Researcher: A phenylalanine juts from a helix of our target, a bacterial VapC family toxin from a type II toxin-antitoxin system, and a nanobody is designed to cover the surface around it.

The target sequence is MKYLLDTHTYLWILFEPENLSKKVLRIVENSENELYMSVASSWEMIIKFKIGKLNLRHSPAKIISESLVAIDCKILEITMAHTFGLLNLPDLHKDPFDRILVCQSNHEKLPIITKDSLITQYKVNAIW

The starting nanobody is EVQLVESGGGVVQPGRSLRLSCAASGFDIRPSNMHWVRQAPGKGLEWIGNIMHLDLTFYNPSLKSLVTISRDDSTNTLYLQMNSLRAEDTAIYYCARTKKGGWLSPSGDEYLDSWGKGTLVTVSS

Structure prediction before any mutation:
């Protein structure tokens, strides 16, 4: 199965997997599943690191690069088609990173692994 | 109760290898972010590296080629393999656990909340 990680799920996988549901933990620990991390999540993490909202011992670039290899996570780039999806996305909240993830999830038909109620308000296949 | 107990220290000759153990109890080491730290005589604490969920590991760049961190989930034990030991590696070696939410904290001792008592490694001819 192929899954898109939201940014918090990605961080919990690395730093506090006890916050994952048992279902999500089984998904991420099963090597037959393909996990995707969006470029949008990388962008969000770099912003949070620079403004002091995410405190890492190493730079976000190093953490992300090493973790992609270690957990065999695939990169999901942002395409024009993903951004066009924002035109029809209801204005339910303001977080641009969440909103592009919803568009990517729908366009690529990738279930998004998220606990975020602001994301689940959208018409999206969310798993938790 | 959370406990970390280091072992495997002692006197070793330069150039030899040594594996230190850290037995954990009171929590599951498998999902935990675990660290090795050392303190040479008269010096401050030096971070060696850590191992995280799914075996993601990071090392102090100055030690990367000399050390390997691993764990055995079935025995709840963390390991530090040290190779090509030198006199400058003489130190007390500690294992430690990342404080819950510590990656959101600014800095300092709030980052690591559980420490062992340490095991002394002496490298001498």
């Amino acid at each position: 199965m192929k899954y898109l990680l939201d940014t918090h799920t990605y961080l919990w996988i690395l730093f506090e997997p006890e916050n994952l549901s048992k279902k999500v933990l089984r998904i991420v620990e099963n090597s037959e599943n393909e996990l995707y991390m969006s470029v949008a999540s990388s962008w969000e993490m770099i912003i949070k690191f620079k403004i002091g909202k995410l405190n890492l011992r190493h730079s976000p670039a190093k953490i992300i690069s090493e973790s992609l290899v270690a957990i065999d996570c695939k990169i999901l780039e942002i395409t024009m088609a993903h951004t066009f999806g924002l035109l029809n996305l209801p204005d339910l909240h303001k977080d641009p990173f969440d909103r592009i993830l919803v568009c990517q999830s729908n366009h690529e038909k990738l279930p998004i692994i998220t606990k975020d109620s602001l994301i689940t308000q959208y018409k999206v296949n969310a798993i938790w | 109760e959370v406990q970390l107990v280091e072992s495997g220290g002692g006197v070793v000759q330069p150039g030899r290898s040594l594996r230190l153990s850290c037995a954990a109890s009171g929590f599951d080491i498998r999902p935990s972010n675990m660290h090795w730290v050392r303190q040479a005589p008269g010096k401050g604490l030096e971070w060696i590296g850590n191992i995280m969920h799914l075996d993601l590991t990071f090392y102090n760049p100055s030690l990367k080629s000399l050390v390997t961190i691993s764990r055995d989930d079935s025995t709840n034990t963390l390991y530090l393999q040290m190779n090509s030991l030198r006199a400058e590696d003489t130190a007390i070696y500690y294992c430690a656990r990342t404080k819950k939410g510590g990656w959101l904290s600014p800095s300092g001792d709030e980052y690591l909340d559980s420490w062992g008592k340490g095991t002394l490694v002496t490298v001498s001819s």

Modeller: That residue is the target's F15. Every verdict on binding here comes from a calculation, as does every structure, and none is measured. Numbering runs sequentially along each chain, without an antibody scheme. Each variant is built on the best design so far, the incumbent, and compared with it.

Researcher: Does P106Y, in the binder's CDR3, do anything to binding at all?

Modeller: Yes, it is predicted to weaken it. The proline only grazes target N55, yet with tyrosine the nanobody has no reliable placement. Proline restricts the backbone, so its value may lie in shaping the loop.

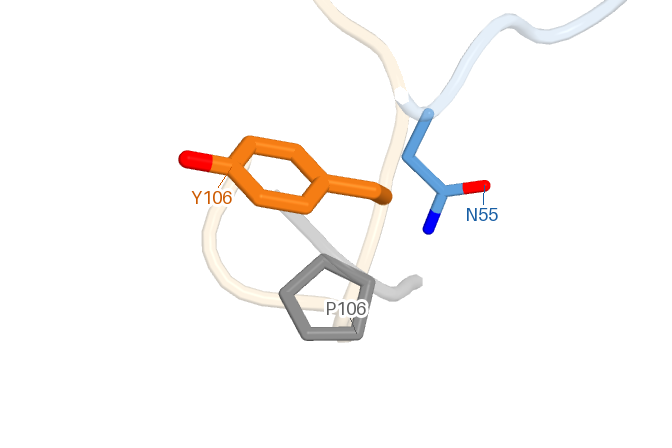
P106Y beside target N55, with the old side chain in gray, the new one in orange and the target in blue. In every panel, a dashed line is a polar contact in that particular model; some don't hold up in repeat predictions, and the text doesn't count them.

Researcher: Would you expect L56Y, in CDR2, to improve, impair or maintain binding?

Modeller: It likely impairs it. Binder L56 nestles against target L14, E66, S67 and A70, and the tyrosine variant finds no convincing fit. A long ring with a polar tip may be too much for this space between helices.

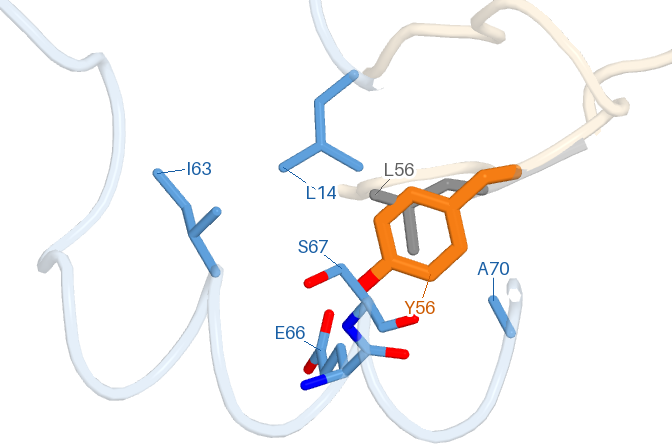
L56Y among target L14, I63, E66, S67 and A70.

Researcher: Suppose I say N33L+L56H would impair recognition of the target. True?

Modeller: True, by the prediction. Binder N33, in CDR1, only brushes target F15, while binder L56 fills the space just described. The variant's position is uncertain, and neither substitution can be blamed alone, though histidine, like tyrosine, puts a more polar ring where leucine sat.

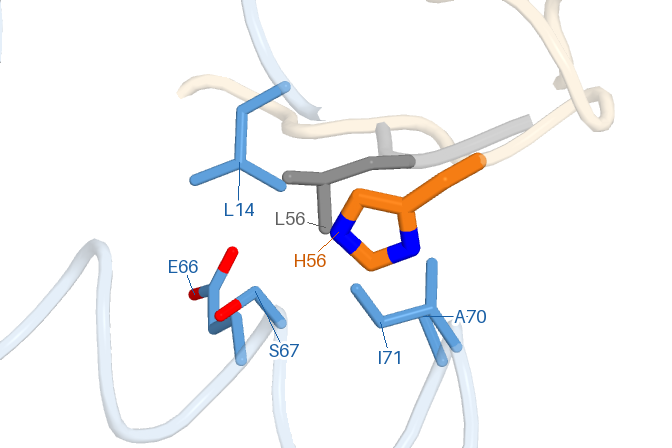
L56H with target L14, E66, S67, A70 and I71.

Researcher: Does F58D+W103H reduce binding?

Modeller: Yes, it reduces computed binding. Binder F58, in CDR2, lies against target H58, K62, I63 and E66. Binder W103, in CDR3, covers target L11, F15, E16 and L54, and its backbone hydrogen-bonds to that of target N55. No dependable complex emerges once both are replaced, plausibly because two broad aromatic surfaces give way to smaller, polar groups.

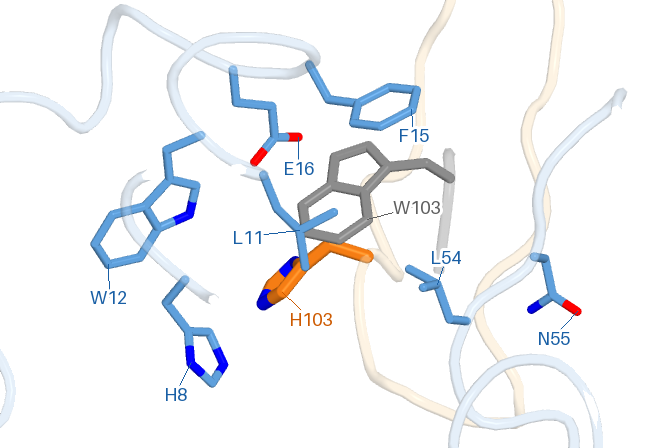
W103H, laid onto the earlier design's pose, with target residues including L11, F15, E16, L54 and N55.

Researcher: Is binding enhanced in the P31Y+S105E variant?

Modeller: Yes, it is predicted to be enhanced, and this variant replaces the start as incumbent. In CDR1, proline touches only target P17, whereas tyrosine also reaches target L25. In CDR3, glutamate keeps serine's backbone hydrogen bond to target N55. The wider nonpolar contact is a tempting explanation, but the substitutions arrive together.

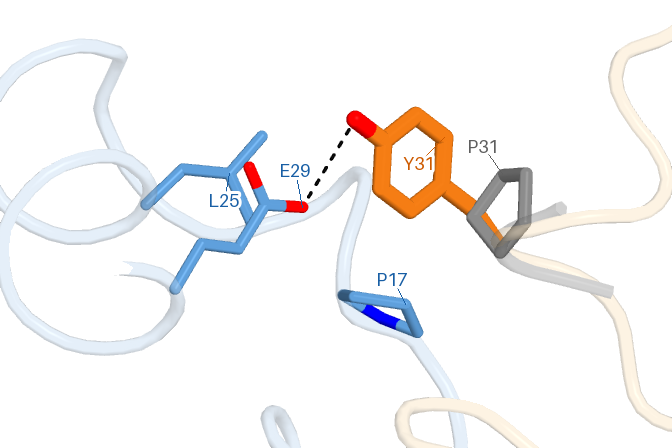
P31Y near target P17, L25 and E29.

Researcher: Is Y31Q worse at binding than the incumbent?

Modeller: Yes, it is modelled as worse. Glutamine still meets target P17 but loses L25, which suggests that covering both nonpolar residues matters.

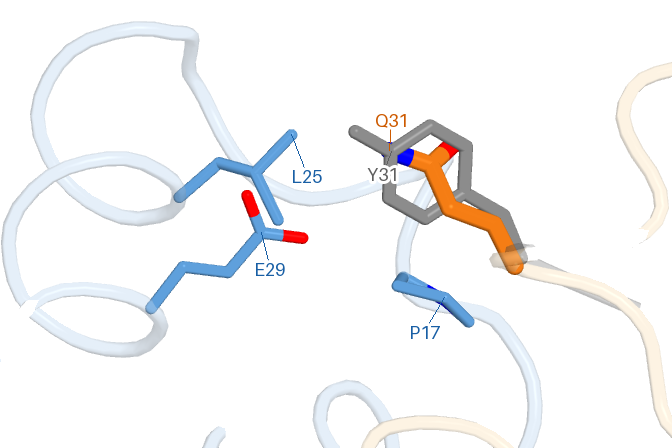
Y31Q near target P17, L25 and E29.

Researcher: Does L54A+K100N make any difference to binding?

Modeller: Yes, it greatly weakens predicted binding. In the incumbent, CDR2's L54 rests on target I71, and CDR3's K100 skims target E16 and E18. The variant cannot be placed with confidence. Alanine is probably too short to cover I71, although the lysine's share of the loss is unknown.

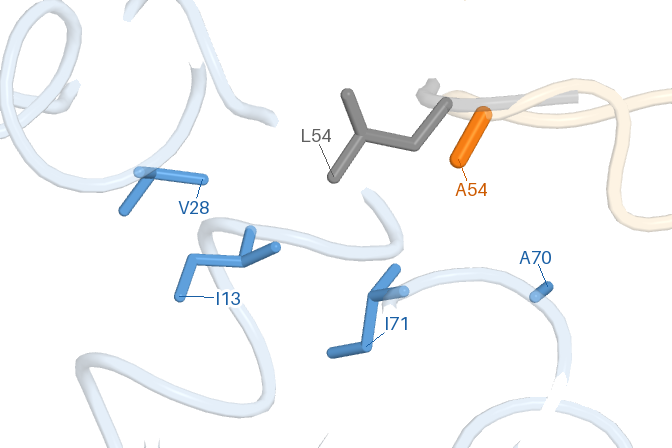
L54A with target I13, V28, A70 and I71.

Researcher: What is your estimate for M52E+H53M: improved, impaired or maintained?

Modeller: Likely impaired, and severely. In CDR2, M52 leans on target L14 and F15, while H53 touches target P17 and hydrogen-bonds to the backbone of target I13. No trustworthy arrangement remains. Glutamate brings charge to a greasy patch, and methionine lacks histidine's hydrogen-bonding nitrogens, so either could hurt.

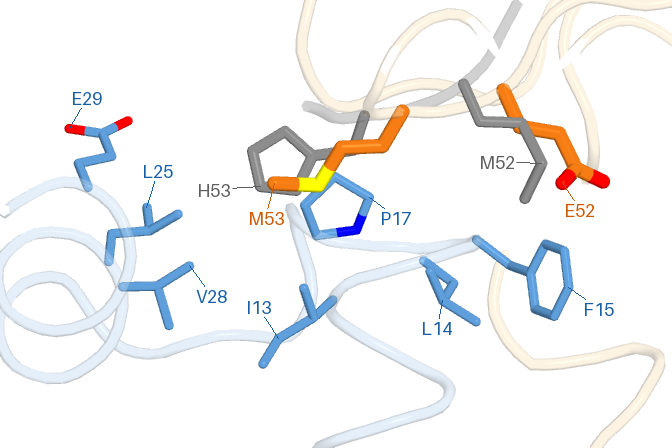
M52E+H53M with target residues including I13, L14, F15 and P17.

Researcher: H53N would impair recognition. True?

Modeller: True, recognition is expected to suffer. Asparagine preserves both the bond to target I13 and the contact with P17, but binder Y31 loses target L25 and binder L56 loses target L14. The histidine ring may help seat the surrounding loops.

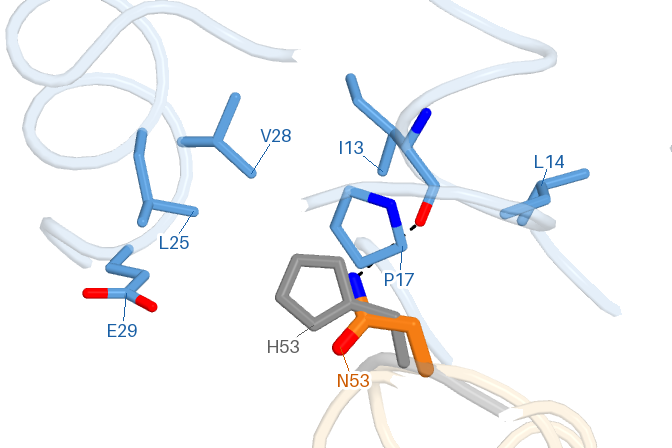
H53N with target I13, L14, P17, L25, V28 and E29.

Researcher: Does Y31L reduce binding?

Modeller: No, it increases predicted binding and becomes the incumbent. Leucine keeps target P17 and L25 and adds E18. Elsewhere, binder L54 gains contact with target E29, and binder W103 forms a hydrogen bond to target E16. A compact nonpolar side chain may cover the patch while letting the nanobody settle more snugly.

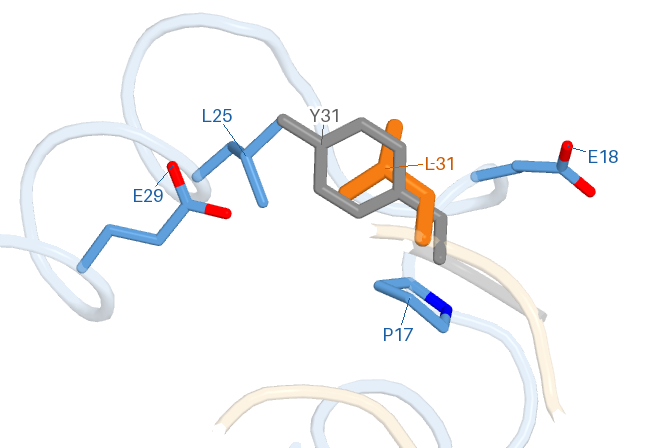
Y31L beside target P17, E18, L25 and E29.

Researcher: Does S32N enhance binding?

Modeller: No, computed binding is essentially unaltered, so serine stays. This CDR1 serine has no consistent target partner, and asparagine merely brushes target E18. Binder W103 trades target L54 for target L56, with no evident benefit.

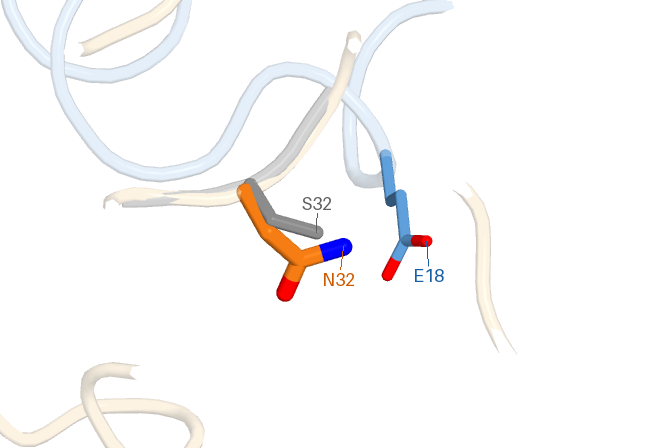
S32N near target E18.

Researcher: Is L31F a worse binder than the incumbent?

Modeller: Yes, it is predicted to be worse. Phenylalanine meets target P17, E18 and L25 just as leucine does, so the contacts don't explain the drop. Since tyrosine also trails leucine, a flat ring may suit this patch less well.

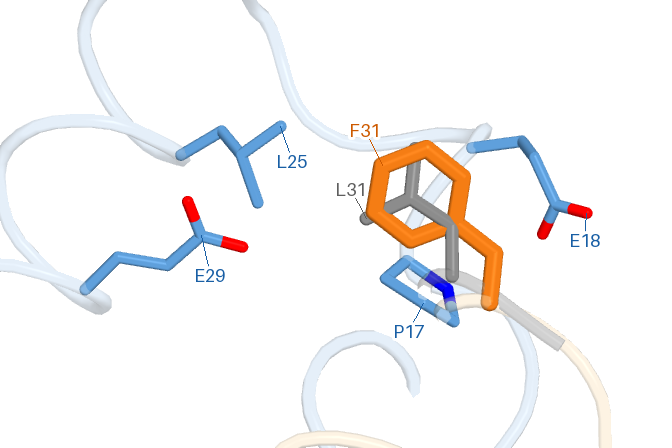
L31F beside target P17, E18, L25 and E29.

Researcher: Does T98E, in CDR3, do anything to binding?

Modeller: Yes, it strengthens modelled binding and is carried forward. Neither threonine nor glutamate makes lasting contact with the target. However, target R57 now lies against binder Y111 instead of the framework's W47. The effect may be indirect, through the shape of CDR3.

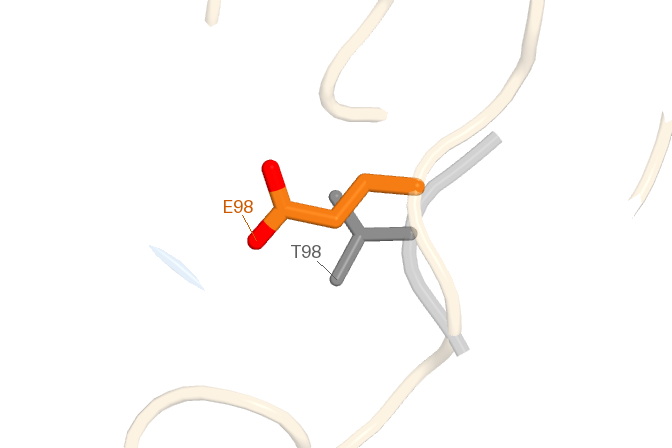
T98E, with no target residue close enough to be drawn.

Researcher: Should L31I+L54W improve, impair or maintain binding?

Modeller: It likely impairs it, by a wide margin. Isoleucine retains target E18 but loses P17 and L25. Tryptophan spreads over target I13, V28, E29 and I71 and hydrogen-bonds to the I13 backbone, while binder W103 gains target H8. But binder H53 loses its hydrogen bonds to target I13 and E29, and binder R30 loses its salt bridge to that same glutamate. The bulky ring seems to displace useful polar interactions, though the isoleucine may be costly too.

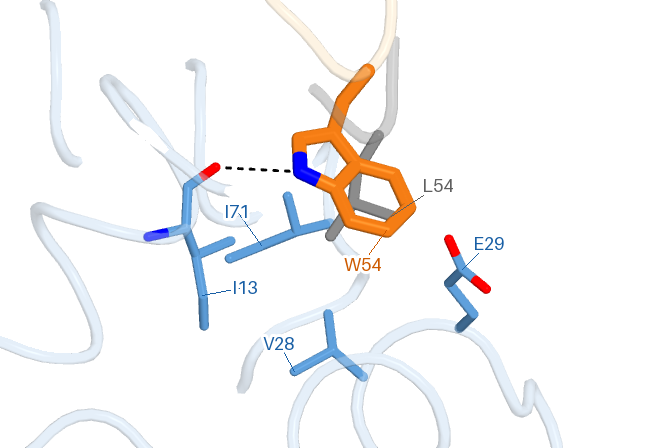
L54W among target I13, V28, E29 and I71.

Researcher: Is it true that W103Y would impair recognition?

Modeller: Not true; predicted recognition stays steady, and the incumbent keeps tryptophan. Tyrosine gives up target L11 and W12 but still covers target F15, E16 and L54, with the hydrogen bonds to E16 and the N55 backbone intact. A smaller aromatic ring with a hydrogen-bond donor apparently suffices.

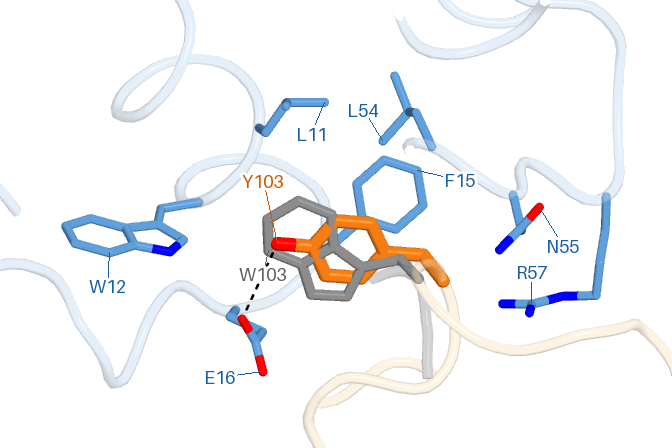
W103Y with target residues including L11, W12, F15, E16, L54 and N55.

Researcher: Does M52E alone reduce binding?

Modeller: Yes, it sharply reduces expected binding. Methionine covers target L14 and F15, and with glutamate there is no credible docked arrangement. This substitution therefore does damage even with binder H53 present, probably because burying a charge against nonpolar residues strips away its water and offers no partner in return.

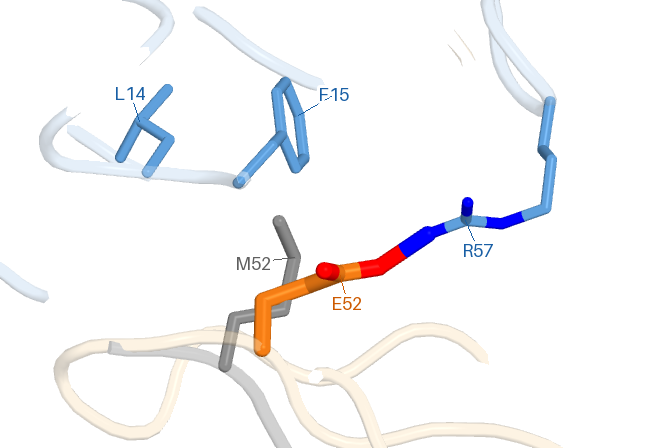
M52E near target L14, F15 and R57.

Researcher: Is binding enhanced by M52L+E105A?

Modeller: Yes, it is computed to be enhanced, and both substitutions are kept. Leucine stays on target F15 but lets go of L14. At binder position 105, a glancing contact with target N55 becomes one with target R57, and binder G101 loses its backbone hydrogen bond to target E16. These contacts don't account for the gain, and neither substitution can take sole credit.

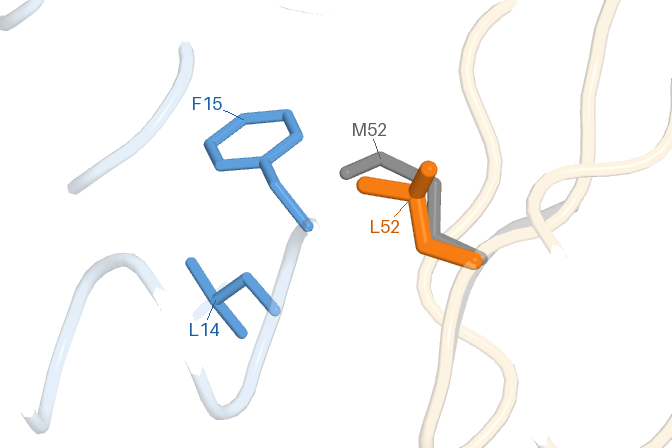
M52L beside target L14 and F15.

Researcher: Which design comes out best overall?

Modeller: The one carrying P31L+M52L+T98E+S105A relative to the start. Its predicted binding is far better than the starting nanobody's, and its interface is modelled with confidence.

Its sequence is EVQLVESGGGVVQPGRSLRLSCAASGFDIRLSNMHWVRQAPGKGLEWIGNILHLDLTFYNPSLKSLVTISRDDSTNTLYLQMNSLRAEDTAIYYCAREKKGGWLAPSGDEYLDSWGKGTLVTVSS

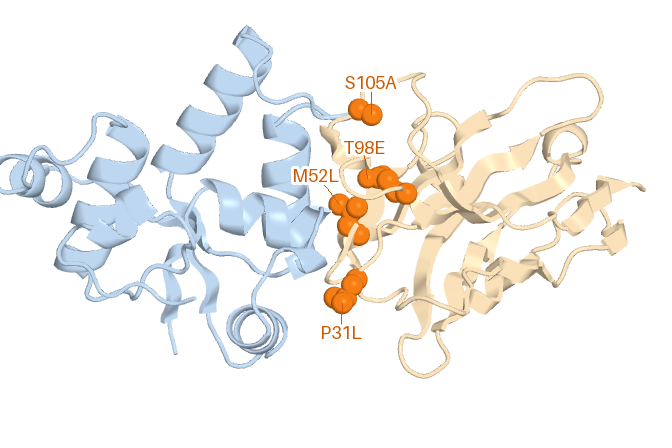
The final complex, with the target in pale blue, the binder in pale orange and the side chains that differ from the start as orange spheres.

Researcher: So what does this target want from a binder?

Modeller: The predictions favor nonpolar side chains of modest size against its helices. In the best design these are leucines: binder position 31 on target P17, E18 and L25, position 52 on target F15, position 54 on target E29 and I71, and position 56 between target L14 and A70. Aromatic rings cover the rest, with binder F58 against target H58, K62, I63 and E66, and tryptophan or tyrosine at binder 103 over target F15 and E16.

The favored polar anchors are binder H53, bonded to target E29 and the I13 backbone, and binder R30, paired with target E29. In CDR3, proline at 106 and glutamate at 98 are preferred despite little or no direct contact.

The predictions argue against negative charge at binder position 52, asparagine at 53, tyrosine at 56 or 106, and glutamine or an aromatic ring in place of leucine at 31. Evidence from paired substitutions is less direct, but it also cautions against shrinking or greatly enlarging binder L54, and against trading the aromatics at binder 58 and 103 for smaller polar residues.